# A minibinder against the dehydratase FabZ

The binder covers a largely hydrophobic groove on 3-hydroxyacyl-[acyl-carrier-protein] dehydratase FabZ from Pseudomonadota. A helix bearing a glutamate forms the floor, bordered by an exposed strand edge and by loops rich in proline and aromatic residues.

Target sequence: MNREQIKSVLPHREPFLFLDEIVSVSSEEVVAKKNVSIEEDYFRGHFPNFPVMPGVLILEAMAQTCGVLGSHIMGKNANKNSVYLFAGIDKVRFKRKVLPGDVLTIKSKVLSEKRGIWKFISEAHVDNSLACKAEILCADRSLDE

Starting binder, 92 residues: KKKKKKKKKKKLTKEEKIYYKMFFYRAKKYLESLEKGNVEFDILPDGKMSKKQKKDLKKALKFFKGFDVDKNEDDLREFIDDAYDYLAIFNN

The predicted pose of the binder on its target:
Amino acid sequence: MNREQIKSVLPHREPFLFLDEIVSVSSEEVVAKKNVSIEEDYFRGHFPNFPVMPGVLILEAMAQTCGVLGSHIMGKNANKNSVYLFAGIDKVRFKRKVLPGDVLTIKSKVLSEKRGIWKFISEAHVDNSLACKAEILCADRSLDE
Amino acid sequence: KKKKKKKKKKKLTKEEKIYYKMFFYRAKKYLESLEKGNVEFDILPDGKMSKKQKKDLKKALKFFKGFDVDKNEDDLREFIDDAYDYLAIFNN
């Protein structure tokens, strides 16, 4: 699934669509990739001597990856509602800096579901080294359902 | 070297307002969750948020809480551009 196909699954658009490719998606897990480019808006004028991808934006890339999985599992017949599914994050671990030129490989899995709250476990890796891990929470809530 | 004077930014289209608002709310939610939740930094000696990081998180939350996105849509592009500095609070 390329970037244009991701737009058919997620409501995110430029400059806020961070995923470049969905490598695989099943009923239980998704693998996505992001090329971290120096040209991205969050590097412009920020950290001019040492550009580092902001940790919150790593989390956003991970959440968008969960949104693809959630769309596959929960809304095979639904529209692009991933933003309405996001409820929060927990147990966040930042393990290494992410720099321009890095490729993030993001894996997300369903961890549990209780009372309409879906919990995902998501990991972002660079060169097989963990950069970020978090639990991502989605609520079964839609403005248009 | 001073950054060039901020260019007057194009007004957001109706569709772009949707994307920018969505990013605003998600970023604010991440900051709120980080303030409440367990956050670990393995690149730090003790693995905990530093005093500086806690202060920077409070600043970021204050920055986002001080902006009424629904009443100030014409300023949202500039707000988000400024927000990237605050979102870099963890130099992980």

The binder's first helix runs from the target's Pro11–Phe16 loop past Glu60 to Ile89. A short binder strand pairs with target Val92 and Phe94, while the third helix and the tail after it lie by target Tyr42, Pro54 and Leu57. All structures here are computed, and each outcome comes from comparing modelled interfaces, with nothing measured. Changes always name binder residues, and each mutant is made from and compared with the best design so far, called the parent sequence.

## The first helix, strand and tail

Tyr20Asp/Asn38Val/Ala88Tyr is predicted to destabilize the complex severely. Binder Tyr20 rests against target Pro15 and Phe16, whereas aspartate reaches only Phe16. Val38 keeps the main-chain hydrogen bond to target Val92, and Tyr88 trades alanine's contact with target Pro54 for His46 and Phe47. A charge beside a nonpolar loop is a plausible cost, but any of the three changes could contribute.

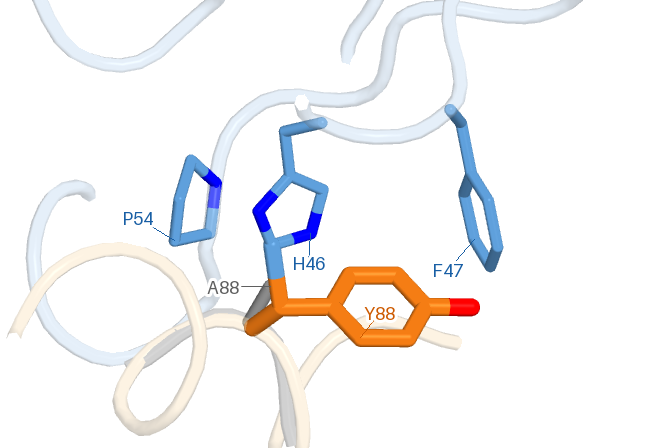
Ala88Tyr, with the old side chain in gray, the new one in orange, and target His46, Phe47 and Pro54 in blue. The close-ups each come from a single predicted structure, whose polar contacts are dashed; only those that persist from model to model count as bonds in the text.

With Tyr20Asp alone, predicted affinity falls, though less steeply. The contact with target Pro15 again disappears, and the binder shifts: its Arg26 gains a hydrogen bond to target His12, while its Leu34 leaves target Val92. A small carboxylate probably cannot replace a ring against proline and phenylalanine. The milder loss suggests that the other changes added to the damage in the triple mutant.

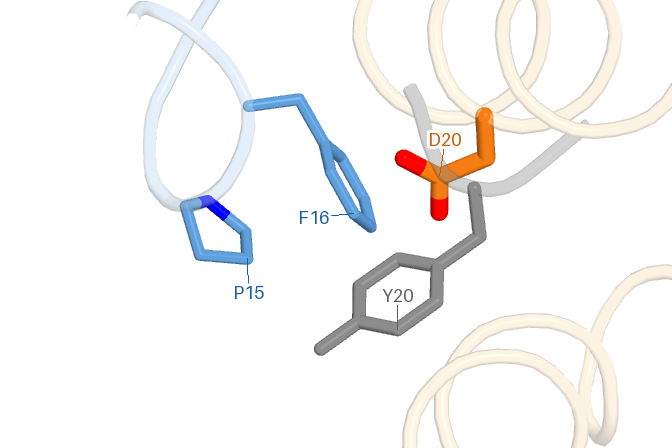
Tyr20Asp beside target Pro15 and Phe16.

Asp42Glu/Asn91Ser leaves predicted affinity about where it was, and the parent sequence stands. Binder Asp42 has a salt bridge to target Lys95 and a main-chain hydrogen bond to Phe94; glutamate loses both and only grazes Arg93. Ser91 meets target Val52, where asparagine just brushed Lys97. Either the lost contacts matter little or the two changes offset each other.

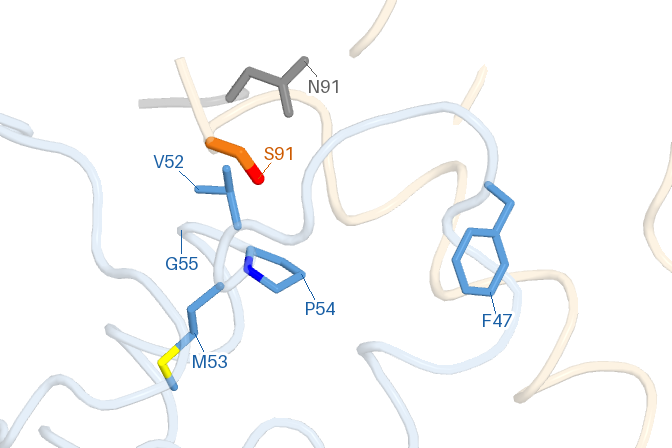
Asn91Ser near target Phe47, Val52 and Pro54.

For Phe23Met/Ser33Gln/Glu40Met, predicted affinity falls sharply. In the parent sequence, Phe23 lies against target Phe16 and Leu57, Ser33 hydrogen-bonds to the backbone of target Ile89, and Glu40 forms a salt bridge with target Arg93. The mutant cannot be placed reliably on the target, so there are no new contacts to explain the loss.

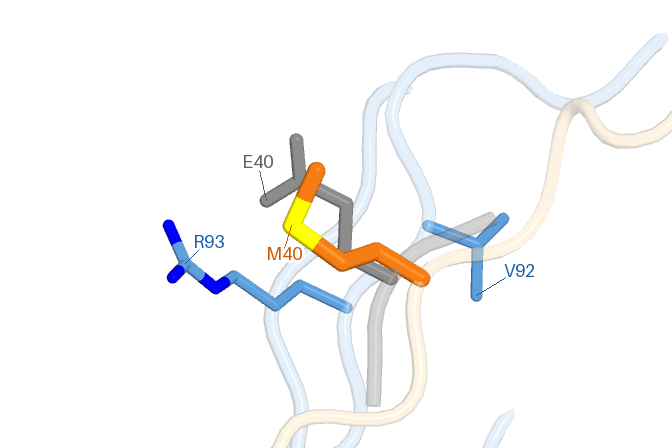
Glu40Met beside target Val92 and Arg93.

Tyr19Gln is predicted to stabilize the complex and enters the parent sequence. Tyrosine simply leans on target Arg13 and Phe16. Glutamine keeps both contacts, adds His12, and hydrogen-bonds to the backbone of Pro11 and Arg13. Its flexible amide can both donate and accept hydrogen bonds, which likely suits the exposed main chain of this loop better than a bulky ring does.

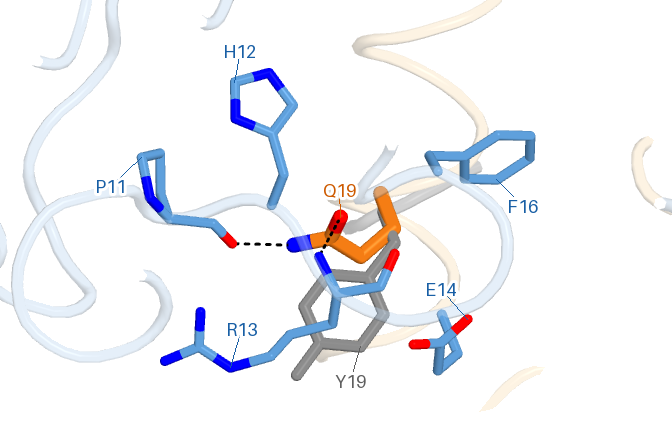
Tyr19Gln against target Pro11, His12, Arg13 and Phe16.

## Around target Phe94 and Phe47

Predicted affinity rises with Phe41Ile/Ile43Tyr/Asn91Arg, and all three changes are carried forward. Ile41 makes less contact with target Phe94 than phenylalanine did, but Tyr43 covers Phe94 and Lys95 in addition to the Arg96 and Lys97 that isoleucine reached. Arg91 keeps target Val52, adds Phe47, and hydrogen-bonds through its backbone to Lys97. The broader coverage may outweigh the loss of binder Asp42's salt bridge to target Lys95, although no single change can be credited.

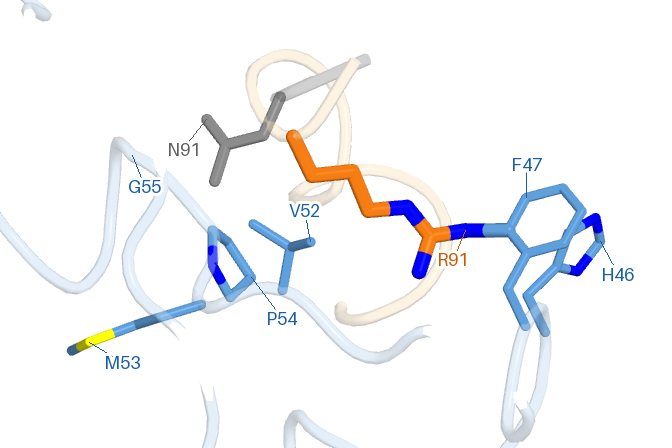
Asn91Arg near target His46, Phe47, Val52 and Pro54.

Arg26Met/Arg91Tyr is predicted to destabilize the complex. Binder Arg26 pairs its charge with target Glu60 and lies along Phe86; methionine touches Leu85 and Phe86 but leaves the glutamate. Tyr91 adds target Pro54 and Gly55 while giving up the backbone bond to Lys97. Depriving Glu60 of a countercharge within the groove could cost more than the added packing returns.

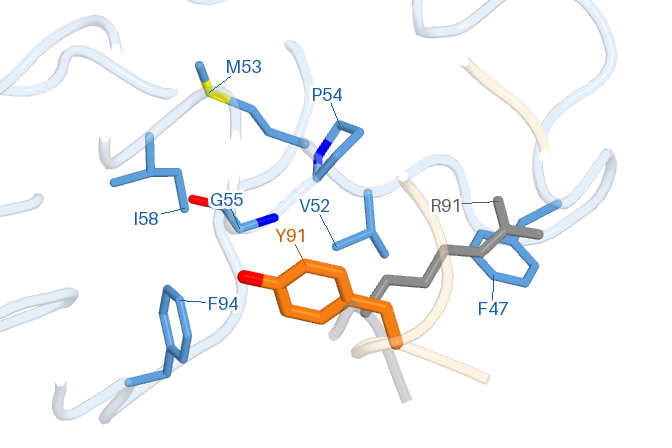
Arg91Tyr among target Phe47, Val52, Pro54 and Gly55.

With Glu40Thr/Arg91Met, predicted affinity holds level, and neither change is kept. Thr40 loses the salt bridge to target Arg93 but still lies against it and preserves the main-chain bonds to Val92 and Phe94. Met91 exchanges arginine's contacts for target Pro54, Gly55 and Phe94. Unless the effects cancel, neither charge appears essential.

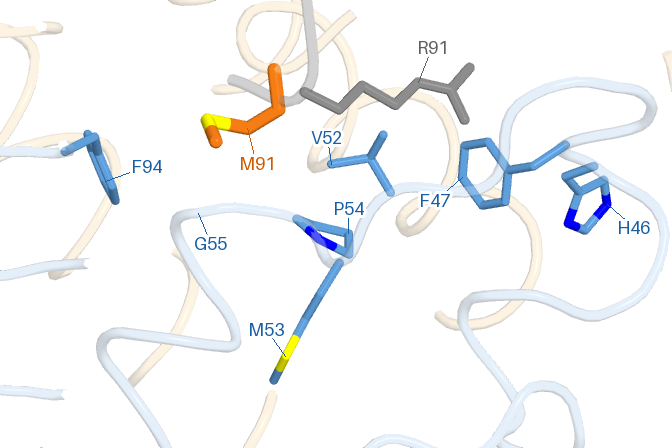
Arg91Met near target Phe47, Val52, Pro54, Gly55 and Phe94.

Glu40Thr/Ala88Leu is predicted to stabilize the complex, and this mutant becomes the parent sequence. Threonine, whose branched side chain favors strands, again keeps the pairing without the salt bridge. Ala88 scarcely reached target Pro54, whereas leucine settles against His46, Phe47 and Pro54. Binder Asn38 also gains backbone hydrogen bonds to target Asp90 and Lys91, while binder Arg91 loses its bond to Lys97. Filling the space by the target's rings is a reasonable explanation, but the longer strand pairing may share in it.

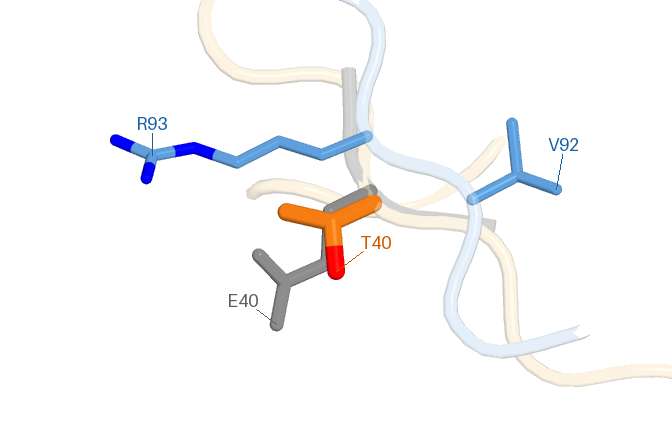
Glu40Thr beside target Val92 and Arg93.

Predicted affinity falls for Leu34Phe/Leu88Ala. Phe34 retains leucine's contacts with target Leu59, Ile89, Val92 and Phe94 and adds Val56. Ala88 withdraws from target His46 and Phe47, and binder Asn38 loses its bonds to target Asp90 and Lys91. This fits a useful role for Leu88, though crowding by the larger residue at 34 is also possible.

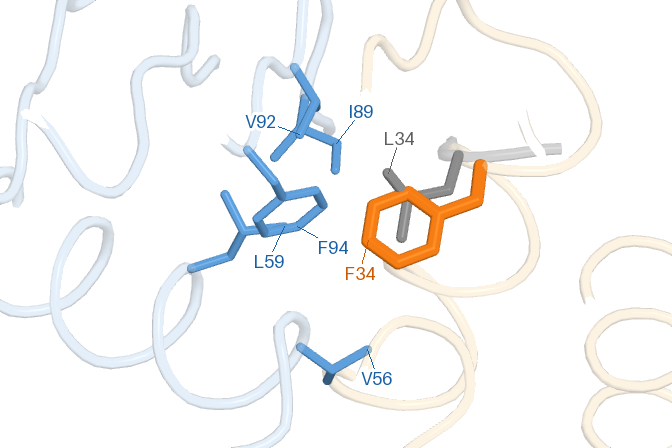
Leu34Phe among target Val56, Leu59, Ile89, Val92 and Phe94.

## The third helix and the chain ends

Ser33His/Tyr84Phe/Leu87Pro brings a large fall in predicted affinity. His33 touches target Ile89 as serine did, Phe84 loses target Asp41, and Pro87 meets target Phe47 in place of Val56. The binder shifts, with its Met22 leaving target Pro11 and His12 and its Tyr30 losing a hydrogen bond to Glu60. Proline lacks a backbone NH and may distort the end of the third helix, but its effect is not isolated.

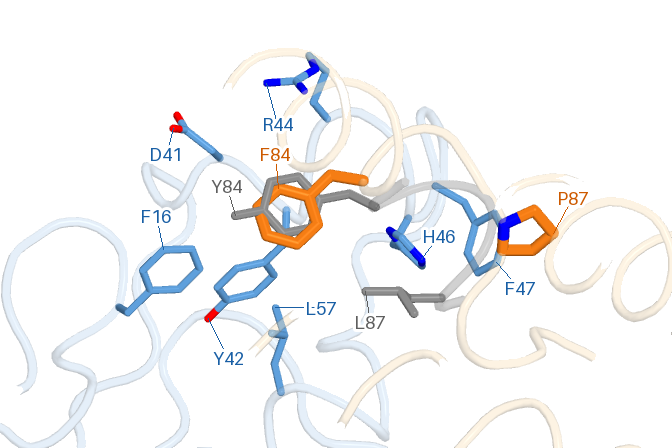
Tyr84Phe and Leu87Pro near target Asp41, Tyr42, Phe47 and Leu57.

Tyr84Asn is predicted to destabilize the complex. The tyrosine spans target Asp41, Tyr42 and Leu57, while asparagine makes no lasting contact. It is probably too short to bridge this gap, so polarity alone does not replace the ring.

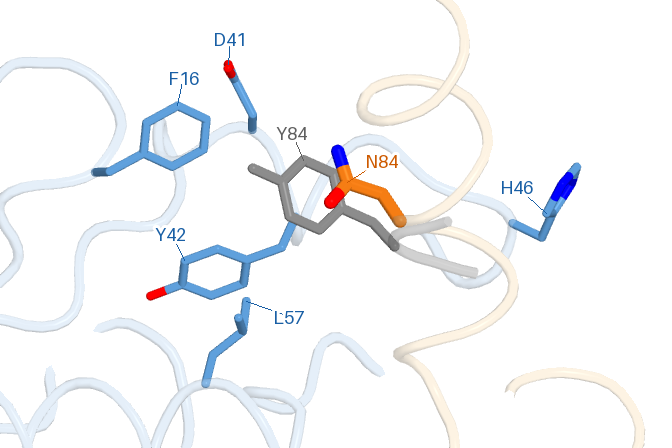
Tyr84Asn facing target Asp41, Tyr42 and Leu57.

Lys6Asn makes no appreciable difference to predicted affinity and is not retained. The position lies in the binder's lysine-rich N-terminal stretch, where neither side chain has a persistent partner on the target.

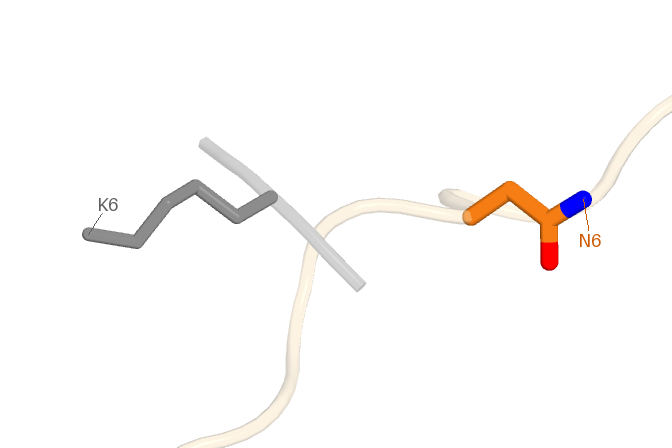
Lys6Asn, with the old binder laid onto the new pose and no target residue close enough to draw.

Under Asp85Gly, predicted affinity is essentially unchanged, and the parent sequence stays. This third-helix aspartate only skims target Gly45 and His46, and glycine still skims His46. Unlike its neighbor Tyr84, the side chain seems to contribute little to the interface.

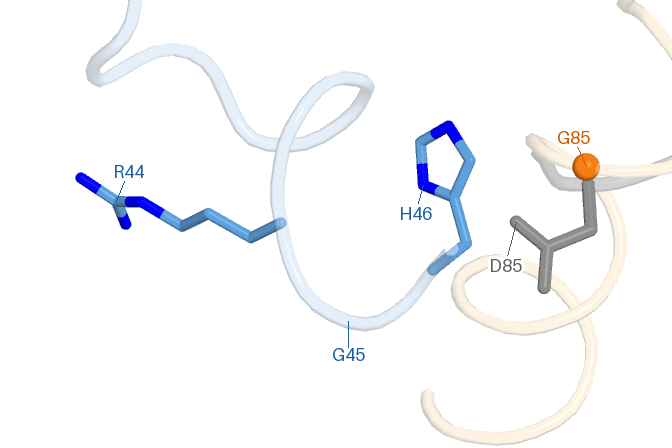
Asp85Gly beside target Arg44, Gly45 and His46.

With Asn92Glu, at the binder's C-terminus, predicted affinity falls. A glancing contact with target Lys97 becomes a hydrogen bond from the binder's backbone, which does not explain a loss. The cost may lie farther away, where binder Asn38 loses its bonds to target Asp90 and Lys91 and binder Ile41 comes off target Phe94.

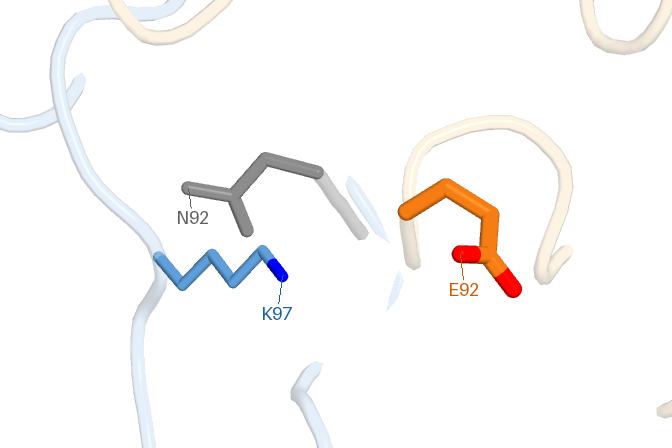
Asn92Glu next to target Lys97.

## The groove floor and its flanks

Arg26Ile/Ile41Met/Asp42Leu is predicted to destabilize the complex greatly. Ile26 touches target Glu60, Ala63 and Phe86 but cannot form the salt bridge. Met41 hardly reaches target Phe94, and Leu42 moves to Arg96 and Lys97, giving up a main-chain bond to Phe94 and a salt bridge to Arg93. The binder also repositions, breaking the bond between its Gln19 and target Pro11. Both mutants that replace Arg26 lose predicted affinity, which points to its pairing with Glu60, although neither tests it alone.

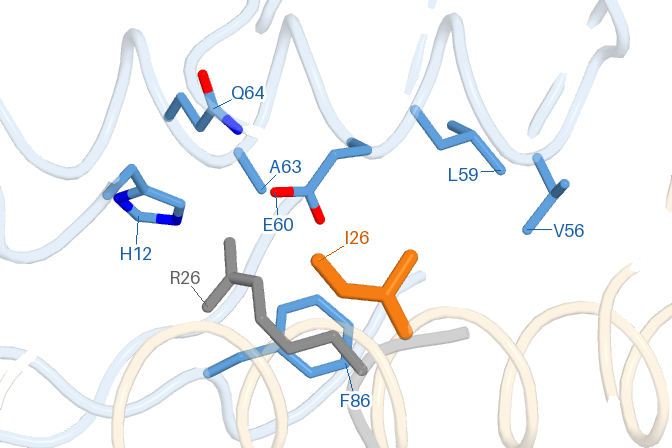
Arg26Ile near target His12, Glu60, Ala63 and Phe86.

For Tyr84Phe on its own, predicted affinity falls. The ring still lies against target Tyr42 and Leu57, but the contact with Asp41 goes, and binder Leu88 slips off target Pro54. Taken with the asparagine mutant, this suggests that the position uses both the ring and its hydroxyl, perhaps because the ring holds a polar tip beside the target's aspartate.

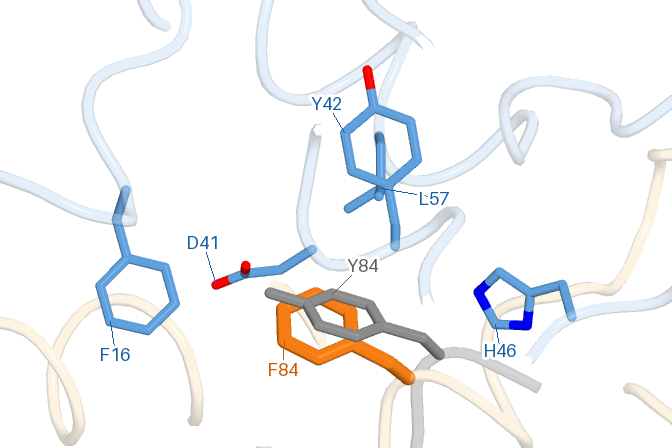
Tyr84Phe facing target Asp41, Tyr42 and Leu57.

Ser33Ile/Ile41Phe is predicted to destabilize the complex. Ile33 adds target Phe86 and Gly88 to serine's contact with Ile89, and Phe41 meets target Phe94 as isoleucine did. Elsewhere, binder Met22 leaves target Pro11 and binder Thr40 leaves target Arg93. The extra bulk may disturb the fit of helix and strand, though the local contacts show no clear fault.

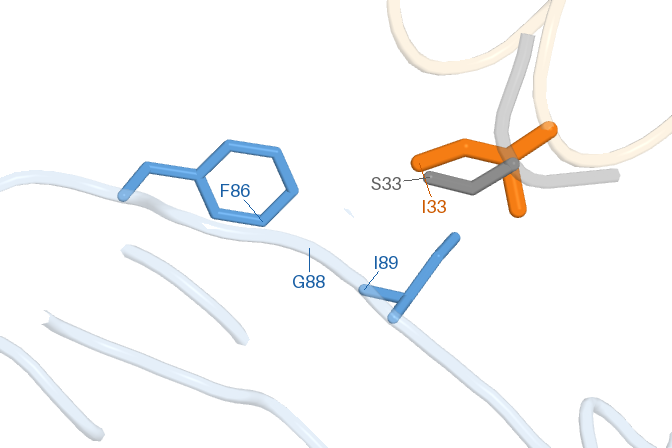
Ser33Ile beside target Phe86, Gly88 and Ile89.

## The whole interface

The best design is the parent sequence carrying Tyr19Gln/Glu40Thr/Phe41Ile/Ile43Tyr/Ala88Leu/Asn91Arg. Its predicted affinity is far above that of the starting binder, and its interface is modelled with confidence.

Final binder: KKKKKKKKKKKLTKEEKIQYKMFFYRAKKYLESLEKGNVTIDYLPDGKMSKKQKKDLKKALKFFKGFDVDKNEDDLREFIDDAYDYLLIFRN

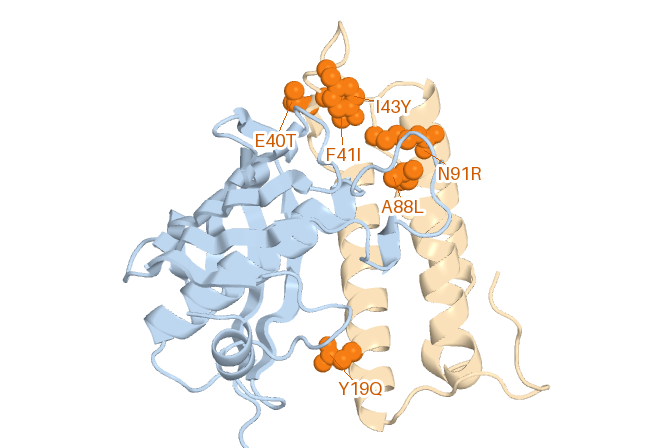
The final complex, with the target in pale blue, the binder in pale orange, and side chains that differ from the start as orange spheres.

On the binder's first helix, the predictions favor glutamine at 19 to hydrogen-bond with the backbone of target Pro11 and Arg13, and tyrosine over aspartate at 20 against Pro15 and Phe16. On the third helix they favor tyrosine at 84, with both ring and hydroxyl. These preferences rest on single changes.

The remaining preferences are inferred from contacts and combined changes. Binder Arg26 and Tyr30 give target Glu60 a countercharge and a hydrogen bond, while Phe23, Leu34 and Leu87 cover the nonpolar surface around it. Binder residues 38 to 42 pair with the target's strand edge, where threonine serves at 40 without a salt bridge, and Ile41 and Tyr43 cover target Phe94. Leucine at 88 fits against target His46, Phe47 and Pro54, while position 91 appears more tolerant.

The predictions disfavor acidic residues at binder positions 20 and 92, and asparagine or phenylalanine at 84. With less certainty, they also argue against removing the charge at 26, adding bulk at 33 or 34, and placing proline at 87.